Target, a nucleotidyltransferase family protein from Myxococcota: MKLTRLGAVILAAGAGTRLGGVAKALLRRGEQTFLERIVATARTIGLCDAVVVVGPPFGEAVAAHARDLGLRVVDNPDPARGMASSIGLGFAAISTGDSDAAWLWPVDHPDVSAATLRALVAMLDDHGVAQPRYQDRGGHPPLIARALWPALAACEAGTPTAREVIAGADVIALAVDDPGVVRDIDTPEALQA

Starting nanobody, numbered sequentially along the chain: QVQLQESGGGLEQPGGSLRLSCATSGVILDIYLFGWYRQAPGKQRELVATFGPRDETYYADFVEGRFTISRDNAKNTVYLQMNGLRPEDTAVYYCHARNLLATTASDADYWGQGTQVTVSS

Predicted starting complex, target first:
């Protein structure tokens, strides 16, 4: 079995409007910020490179936090282009490093377990994408093989979108007993859960 | 200043071959993603093939193993070898380069003017 060098593209550009216009990456779950939790979990299974995509209005604060955690930062100065532009910037940046596969990880999924990540790494093999599923719902973070990064980095809104690139790839789905893969923290009620 | 110039298009018969070339200037090949896109009349521009800085490649499903993307760093040229051509491959083919170090999409992407490929029916 070939050792997989793991990277991460963490999507942290967003205002958290349903949470009152806050930087989601800086919200806390217990003693850690969302970003801290994600990085801590990813590091338990080996993480050789990570890029956090930030953007207005909270980009400077999130960037400072990400740098304190030892992460590379990419700024999306035009978030009106939506999540697809952040995915493109993130995969362009991670492509300059030596990772063989990378997590595509929205910052509002801070509760994903290390066991889930280990299982996805084991399942990736020669597939393009390993995606977690919980109770038949597709979840985050998918693990994306480097072969797909050129298409993701080149993606514009339109044909193909980042979603279409991933959906059209050789995707292996793994049923996991981890609700964190489908639980996005976007409301005060979700934050308290 | 980044510039891309395509050549090698033309008229071909079904089953035939063409090699498209994209001459690049103002690029450092190790920090750019390269790709070929195509656009037929009345259709959206669609990705054909890309390759990244570790020579990783991606091909659209419709390519079905018929096309190969490559580069020659000494000549600063990116190629698309097109074999087994079909009438549905008829389109304008565009060379694309993305600066992997760019912080915005508008500063990241460069396009050639296109070269016509026509496959007789």
């Amino acid at each position: 079995m070939k050792l997989t060098r793991l990277g991460a593209v963490i999507l942290a550009a967003g205002a958290g409007t349903r949470l009152g216009g806050v930087a989601k990456a800086l919200l806390r779950r217990g003693e850690q910020t969302f970003l801290e939790r994600i990085v801590a979990t990813a590091r338990t299974i080996g993480l050789c490179d990570a890029v956090v995509v930030v953007g207005p209005p909270f980009g400077e604060a999130v960037a400072a936090h990400a740098r304190d955690l030892g992460l590379r930062v990419v700024d999306n100065p035009d978030p009106a282009r939506g999540m697809a532009s952040s995915i493109g910037l993130g995969f362009a940046a991670i492509s300059t490093g030596d990772s063989d596969a990378a997590w595509l990880w929205p910052v509002d999924h801070p509760d994903v377990s290390a066991a889930t990540l280990r299982a996805l790494v084991a399942m990736l093999d020669d597939h393009g994408v390993a995606q977690p599923r919980y109770q038949d719902r597709g979840g985050h973070p998918p693990l994306i093989a480097r072969a797909l990064w050129p298409a993701l980095a080149a993606c514009e809104a339109g044909t193909p979108t980042a979603r279409e690139v991933i959906a059209g790839a050789d995707v292996i789905a793994l049923a996991v007993d981890d609700p964190g893969v489908v639980r996005d923290i976007d409301t005060p009620e979700a934050l308290q859960a | 200043q980044v510039q891309l110039q395509e050549s090698g298009g033309g008229l071909e018969q079904p089953g035939g071959s063409l090699r498209l070339s994209c001459a690049t200037s103002g690029v450092i090949l190790d920090i750019y993603l390269f790709g070929w896109y195509r656009q037929a009349p009345g259709k959206q521009r669609e990705l054909v093939a890309t390759f990244g800085p570790r020579d990783e490649t991606y091909y659209a499903d419709f390519v079905e193993g018929r096309f190969t993307i490559s580069r020659d760093n000494a000549k600063n040229t990116v190629y698309l070898q097109m074999n087994g051509l079909r009438p549905e491959d008829t389109a304008v083919y565009y060379c694309h380069a993305r600066n992997l170090l760019a912080t915005t999409a508008s500063d990241a992407d460069y396009w050639g003017q296109g070269t016509q490929v026509t496959v007789s029916s």

All structures and binding effects here are computed rather than measured, and may be mistaken.

## Trial 1: Leu33Asp

Against the target, Leu33Asp in the binder's CDR1 makes for a far worse predicted binder. The leucine rests on target Pro150, Ala153 and Ala154, whereas the variant cannot be placed with confidence. This nonpolar helical patch probably offers nothing to repay the cost of stripping water from a carboxylate. The starting design remains the incumbent, the best so far.

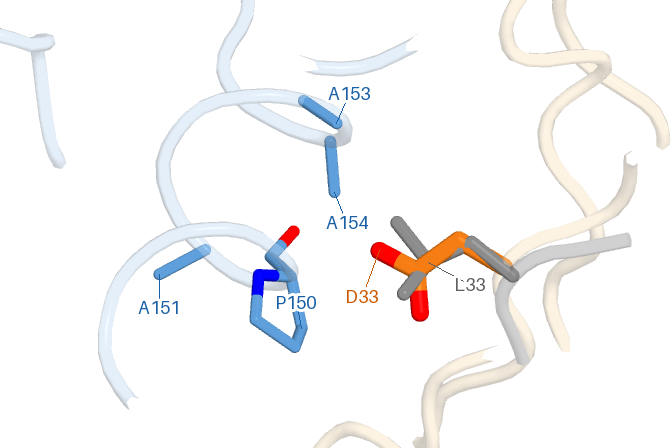
Leu33Asp laid onto the earlier pose, with the old side chain gray, the new one orange, and target Pro150, Ala151, Ala153 and Ala154 blue. Throughout, dashed lines are the polar contacts of just the one model drawn; the text counts only contacts that most of the models share.

## Trial 2: Arg98Ile

Predicted binding for Arg98Ile in CDR3 is about the same. The arginine forms a salt bridge with target Glu156 and a hydrogen bond to the Ala153 backbone. Isoleucine gives up both but lies against target Ala153 and Ala154, while binder Arg45 gains a hydrogen bond to the target Ala157 backbone. Gains and losses may cancel, and the incumbent stays.

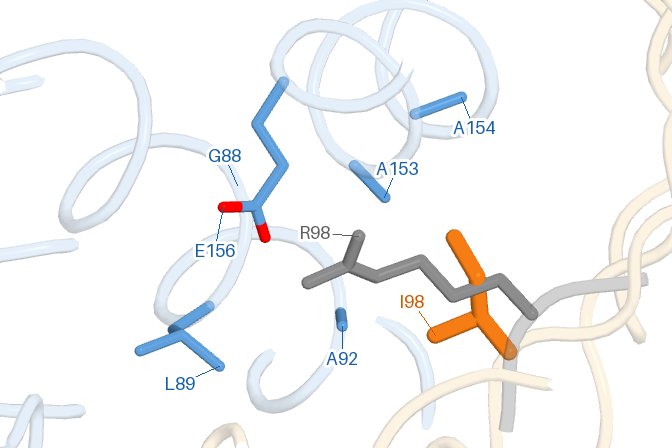
Arg98Ile with target Ala92, Ala153, Ala154 and Glu156.

## Trial 3: Leu100Ile + Asp109Lys

As a result of Leu100Ile + Asp109Lys in CDR3, predicted affinity falls sharply. In the incumbent, Leu100 touches target Ala92, and Asp109 sits near the similarly charged target Glu156. Lysine might seem a better partner for that glutamate, yet no reliable complex emerges. The old contacts do not reveal which change is responsible, and neither is kept.

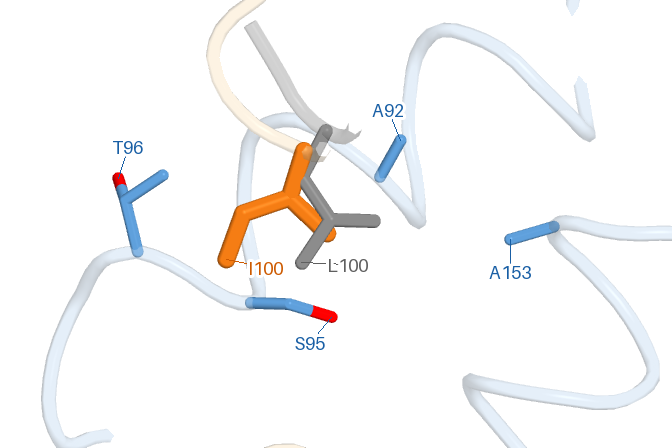
Leu100Ile with target Ala92, Ser95, Thr96 and Ala153.

## Trial 4: Tyr58Phe

Tyr58Phe in CDR2 makes for an essentially unchanged binder in the prediction. Either ring lies against target Leu148 and Ala151, suggesting that the hydroxyl adds little on this nonpolar surface. The incumbent keeps its tyrosine.

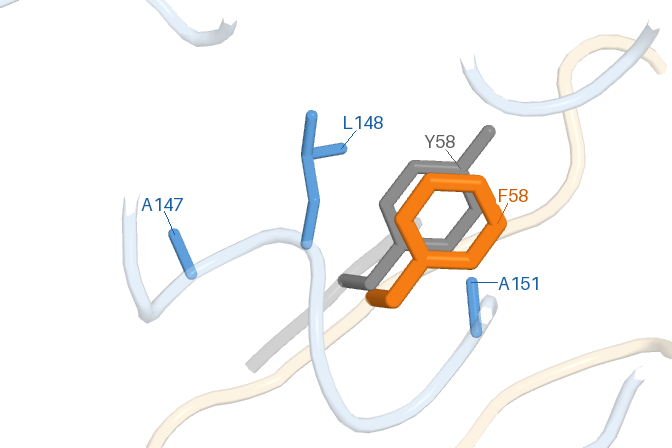
Tyr58Phe with target Ala147, Leu148 and Ala151.

## Trial 5: Leu33Gln + Asp109Glu

Computed binding for Leu33Gln + Asp109Glu shows a large decrease, and the pair is dropped. No dependable pose remains. Glutamine brings a polar amide to target Pro150, Ala153 and Ala154, while glutamate preserves the negative charge near target Glu156. Polarity at binder position 33 is a plausible cause, as with aspartate, but is not isolated here.

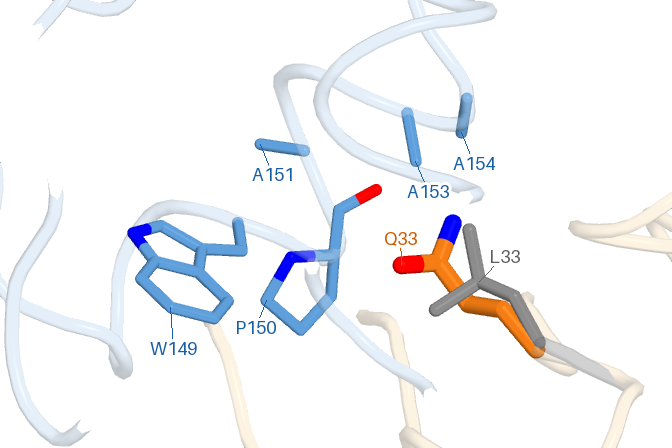
Leu33Gln laid onto the earlier pose, with target Trp149, Pro150, Ala153 and Ala154.

## Trial 6: Ile31Asp

As a result of Ile31Asp in CDR1, predicted affinity increases, and the variant becomes the incumbent. Neither residue has a steady contact with the target, so the benefit is presumably indirect. Elsewhere, binder Leu47 now meets target Ala154, and binder Arg54 packs against target Asp98. Binder Arg98 trades packing against target Ala153 for a hydrogen bond to the target Gly88 backbone.

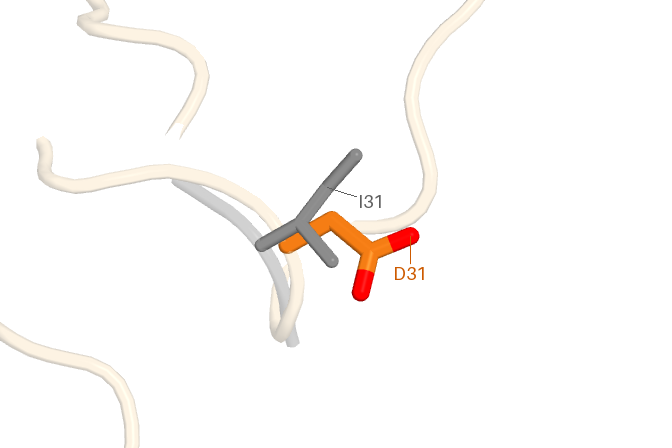
Ile31Asp, with no target residue close enough to draw.

## Trial 7: Arg54Trp

Against the target, Arg54Trp in CDR2 makes for a much poorer modelled binder. The arginine forms salt bridges with target Asp98 and Asp100 and a hydrogen bond to the backbone of the former. Tryptophan leaves the binding mode unresolved, probably because a bulky neutral ring cannot replace that charge pairing. The incumbent stands.

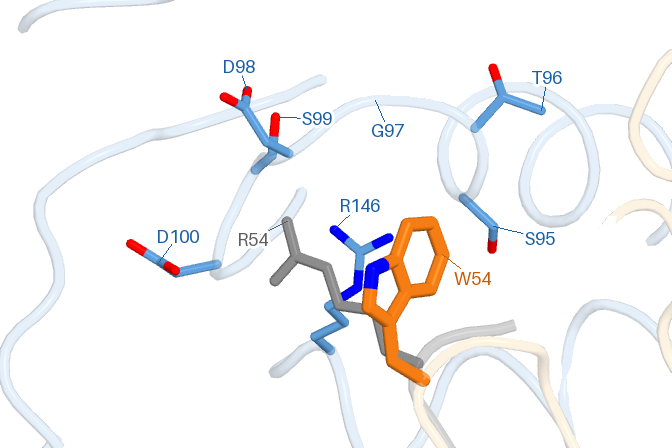
Arg54Trp with target Asp98, Ser99, Asp100 and Arg146.

## Trial 8: Arg54Asp + Thr104Ser

The predicted effect of Arg54Asp + Thr104Ser is a steep loss of binding, so neither is adopted. The variant has no trustworthy pose. Aspartate would face target Asp98 and Asp100 with a repelling charge, whereas Thr104 in CDR3 only grazes target Asp75 and Pro77. The charge reversal is the likelier cause, though the serine may contribute.

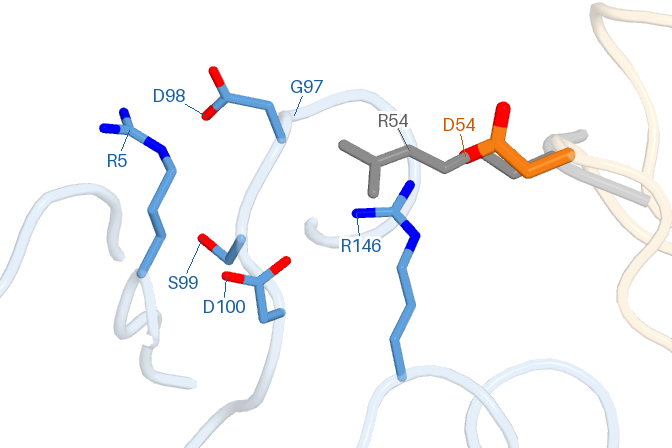
Arg54Asp with target Asp98, Ser99, Asp100 and Arg146.

## Trial 9: Phe34Leu + Leu101Arg

With Phe34Leu + Leu101Arg, expected affinity increases, and both enter the incumbent. Position 34 in CDR1 has no steady target contact before or after. In CDR3, arginine rests on target Thr96 as leucine does, while binder Arg98 loses its hydrogen bond to target Gly88 and its packing against Ala92. These contacts do not explain the gain, and neither change can be credited alone.

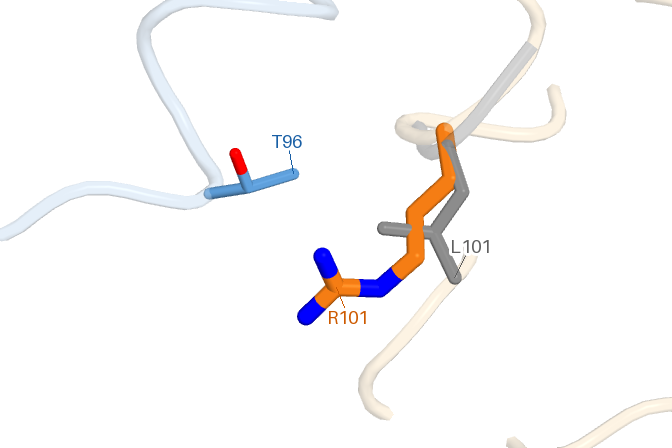
Leu101Arg with target Thr96.

## Trial 10: Tyr58Lys + Leu100Arg

Tyr58Lys + Leu100Arg makes for a far weaker predicted binder and is set aside. In the incumbent, Tyr58 covers target Ala151, and Leu100 meets target Ala92 and Ser95. The variant cannot be reliably positioned. Long, positively charged side chains may suit these small, uncharged partners poorly, although either change could account for the loss.

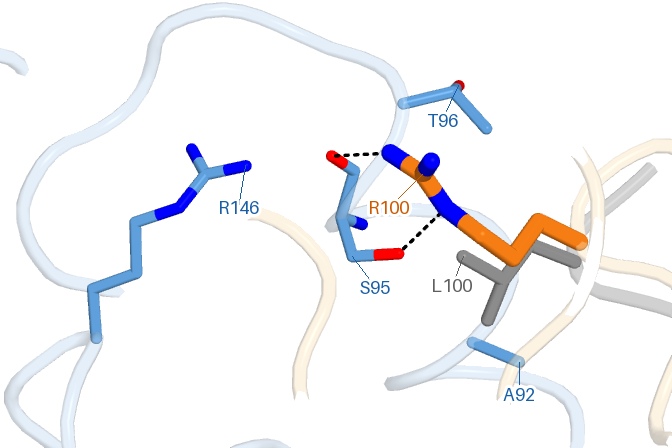
Leu100Arg with target Ala92, Ser95, Thr96 and Arg146.

## Trial 11: Gly52Trp

Modelled binding for Gly52Trp in CDR2 decreases, leaving the incumbent in place. Glycine just brushes target Pro150, while tryptophan reaches target Ser95, Trp149, Pro150 and Ala153. However, binder Leu33, Leu47 and Pro53 lose their contacts with target Ala154, Pro160 and Ser95, respectively. The large ring seems to make room for itself at the expense of the surrounding fit.

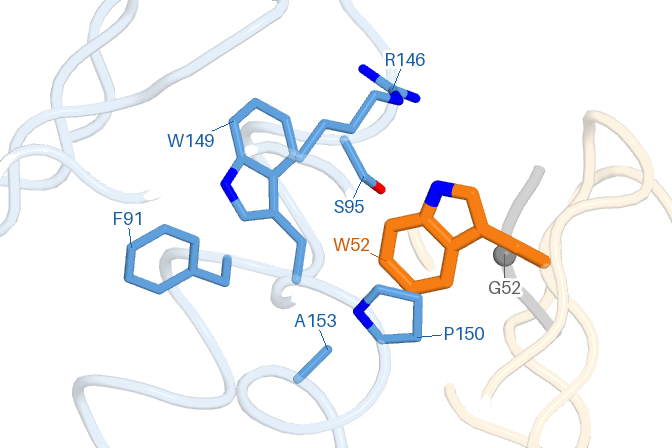
Gly52Trp with target Ser95, Trp149, Pro150 and Ala153.

## Trial 12: Ala105Ile

After Ala105Ile in CDR3, predicted affinity roughly holds. Alanine touches target Leu89 and makes a backbone-to-backbone hydrogen bond with target Asp75. Isoleucine keeps the Leu89 contact and adds target Pro77 but loses the bond, apparently an even trade. The change is not carried forward.

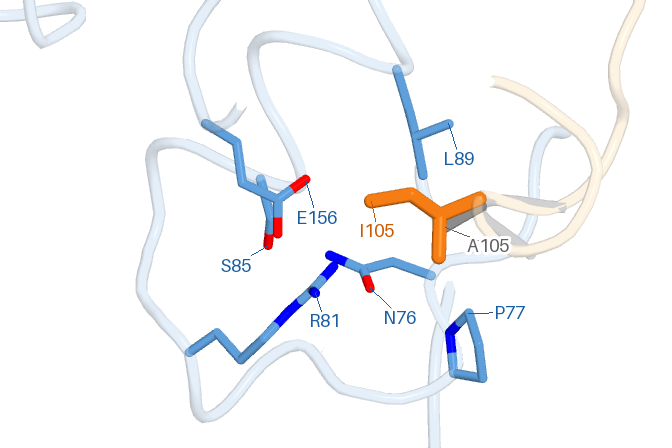
Ala105Ile with target Pro77, Arg81 and Leu89.

## Trial 13: Glu56Ala + Arg101Leu

Against the target, Glu56Ala + Arg101Leu makes for a worse computed binder. Alanine in CDR2 still touches target Pro150 but forfeits the salt bridge to target Arg146, and the restored leucine only skims target Thr96. Framework contacts also go, from Gln44 and Arg45 to target Thr159 and from Trp111 to target Ala157. The salt bridge may matter, but its loss cannot be separated from the reversion. The incumbent stays.

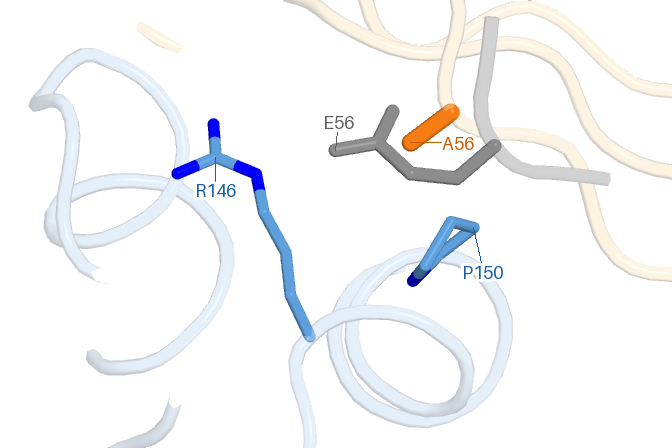
Glu56Ala with target Arg146 and Pro150.

## Trial 14: Thr104Tyr

Predicted binding for Thr104Tyr in CDR3 shows a large increase, giving a new incumbent. Threonine makes only glancing contact with target Asp75, Pro77 and Leu89, whereas tyrosine settles against Pro77. Aromatic rings often pair well with proline, which may explain the gain. The wider fit also shifts: binder Arg98 takes over from Leu33 in packing against target Ala153 and Ala154, and binder Pro53 leaves target Ser95.

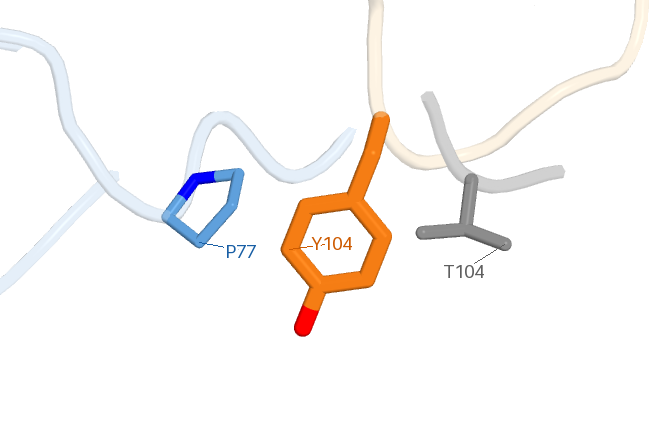
Thr104Tyr with target Pro77, the old binder laid onto the new pose.

## Trial 15: Glu56Phe + Thr57Leu

As a result of Glu56Phe + Thr57Leu in CDR2, modelled affinity drops steeply, and the pair is discarded. No convincing complex is found. Phenylalanine cannot reproduce the salt bridge to target Arg146, while the original threonine hardly reaches target Ala147. Loss of the acid is again a reasonable suspect, and again comes with another change.

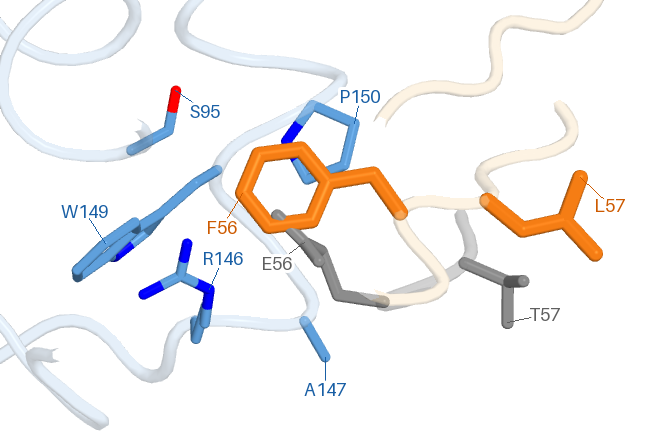
Glu56Phe + Thr57Leu with target Arg146, Ala147, Trp149 and Pro150.

## Trial 16: Arg54Tyr

Arg54Tyr makes for a far worse binder in the prediction and is not kept. The incumbent's arginine hydrogen-bonds to the backbone of target Asp98 and Ser99 and pairs with target Asp100. With tyrosine, the placement becomes uncertain. Those polar interactions appear to outweigh any repulsion between the arginine and nearby target Arg146.

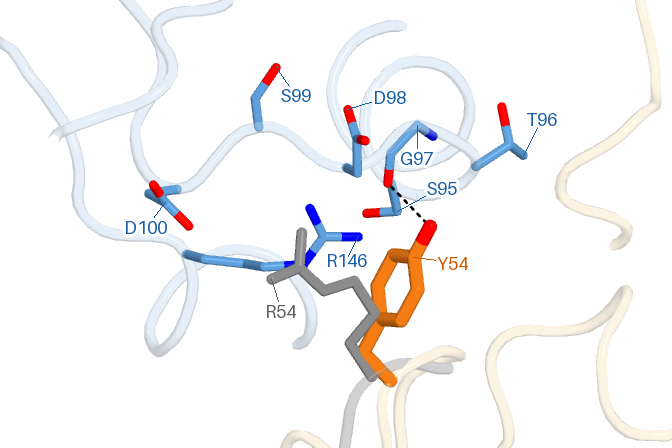
Arg54Tyr with target Asp98, Ser99, Asp100 and Arg146.

## Trial 17: Arg54Thr + Arg101Ser

Expected binding for Arg54Thr + Arg101Ser is much lower, so the incumbent holds. The variant has no well-defined pose. Threonine lacks the reach and charge to pair with target Asp100, and serine offers less surface to target Thr96. The single changes at binder position 54 suggest that losing that arginine could suffice.

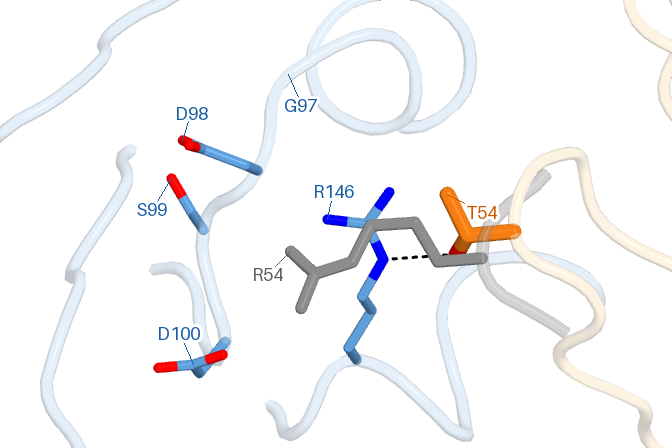
Arg54Thr with target Asp98, Ser99, Asp100 and Arg146.

## Trial 18: Leu33Phe

As a result of Leu33Phe, predicted affinity decreases greatly, and the incumbent is retained. Leucine now packs only against target Pro150, and phenylalanine adds target Ser95, Trp149 and Ala153. Binder Arg98 regains its bond to target Gly88 but leaves Ala154, and binder Tyr104 loses target Pro77. The extra bulk probably shifts the binder away from more valuable contacts.

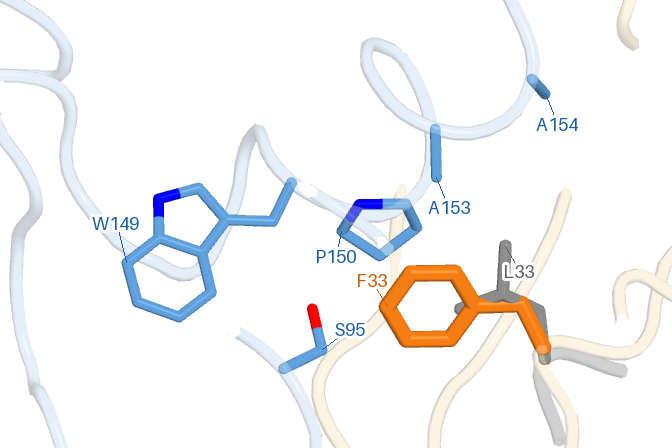
Leu33Phe with target Ser95, Trp149, Pro150, Ala153 and Ala154.

## The resulting design

The best design carries Ile31Asp + Phe34Leu + Leu101Arg + Thr104Tyr. It is predicted to bind far better than the start, with a confidently modelled interface.

Final sequence: QVQLQESGGGLEQPGGSLRLSCATSGVILDDYLLGWYRQAPGKQRELVATFGPRDETYYADFVEGRFTISRDNAKNTVYLQMNGLRPEDTAVYYCHARNLRATYASDADYWGQGTQVTVSS

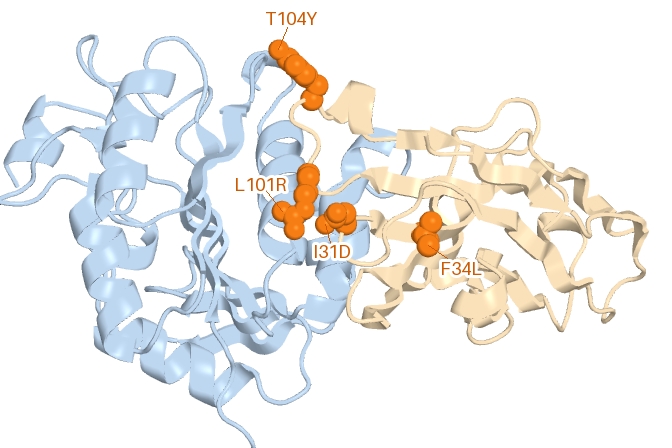
The final complex, with the target pale blue, the binder pale orange and the side chains that differ from the start as orange spheres.

The predictions favor moderately sized nonpolar side chains over the target's helical surface around Pro150, with complementary charges beside it. Binder position 33 does best with leucine, and should avoid both an acid and a larger ring. Position 54 calls for arginine against the target loop from Asp98 to Asp100, since every variant replacing it fares far worse. Binder Glu56, opposite target Arg146, also looks worth keeping, though only paired changes support this.

The predictions also favor tyrosine at binder position 104, against target Pro77. Position 58 accepts tyrosine or phenylalanine, position 98 arginine or isoleucine, and position 105 alanine or isoleucine. Binder Asp31 and the Leu34 and Arg101 pair help for reasons that remain unclear. Binder Leu100 is never changed alone, and framework Tyr37, Gln44, Arg45, Leu47 and Trp111 contact the target but are untested, so preserving them is the cautious choice. Added bulk at binder positions 33 and 52 is best avoided: the larger rings touch more of the target, yet displace existing contacts and weaken predicted binding.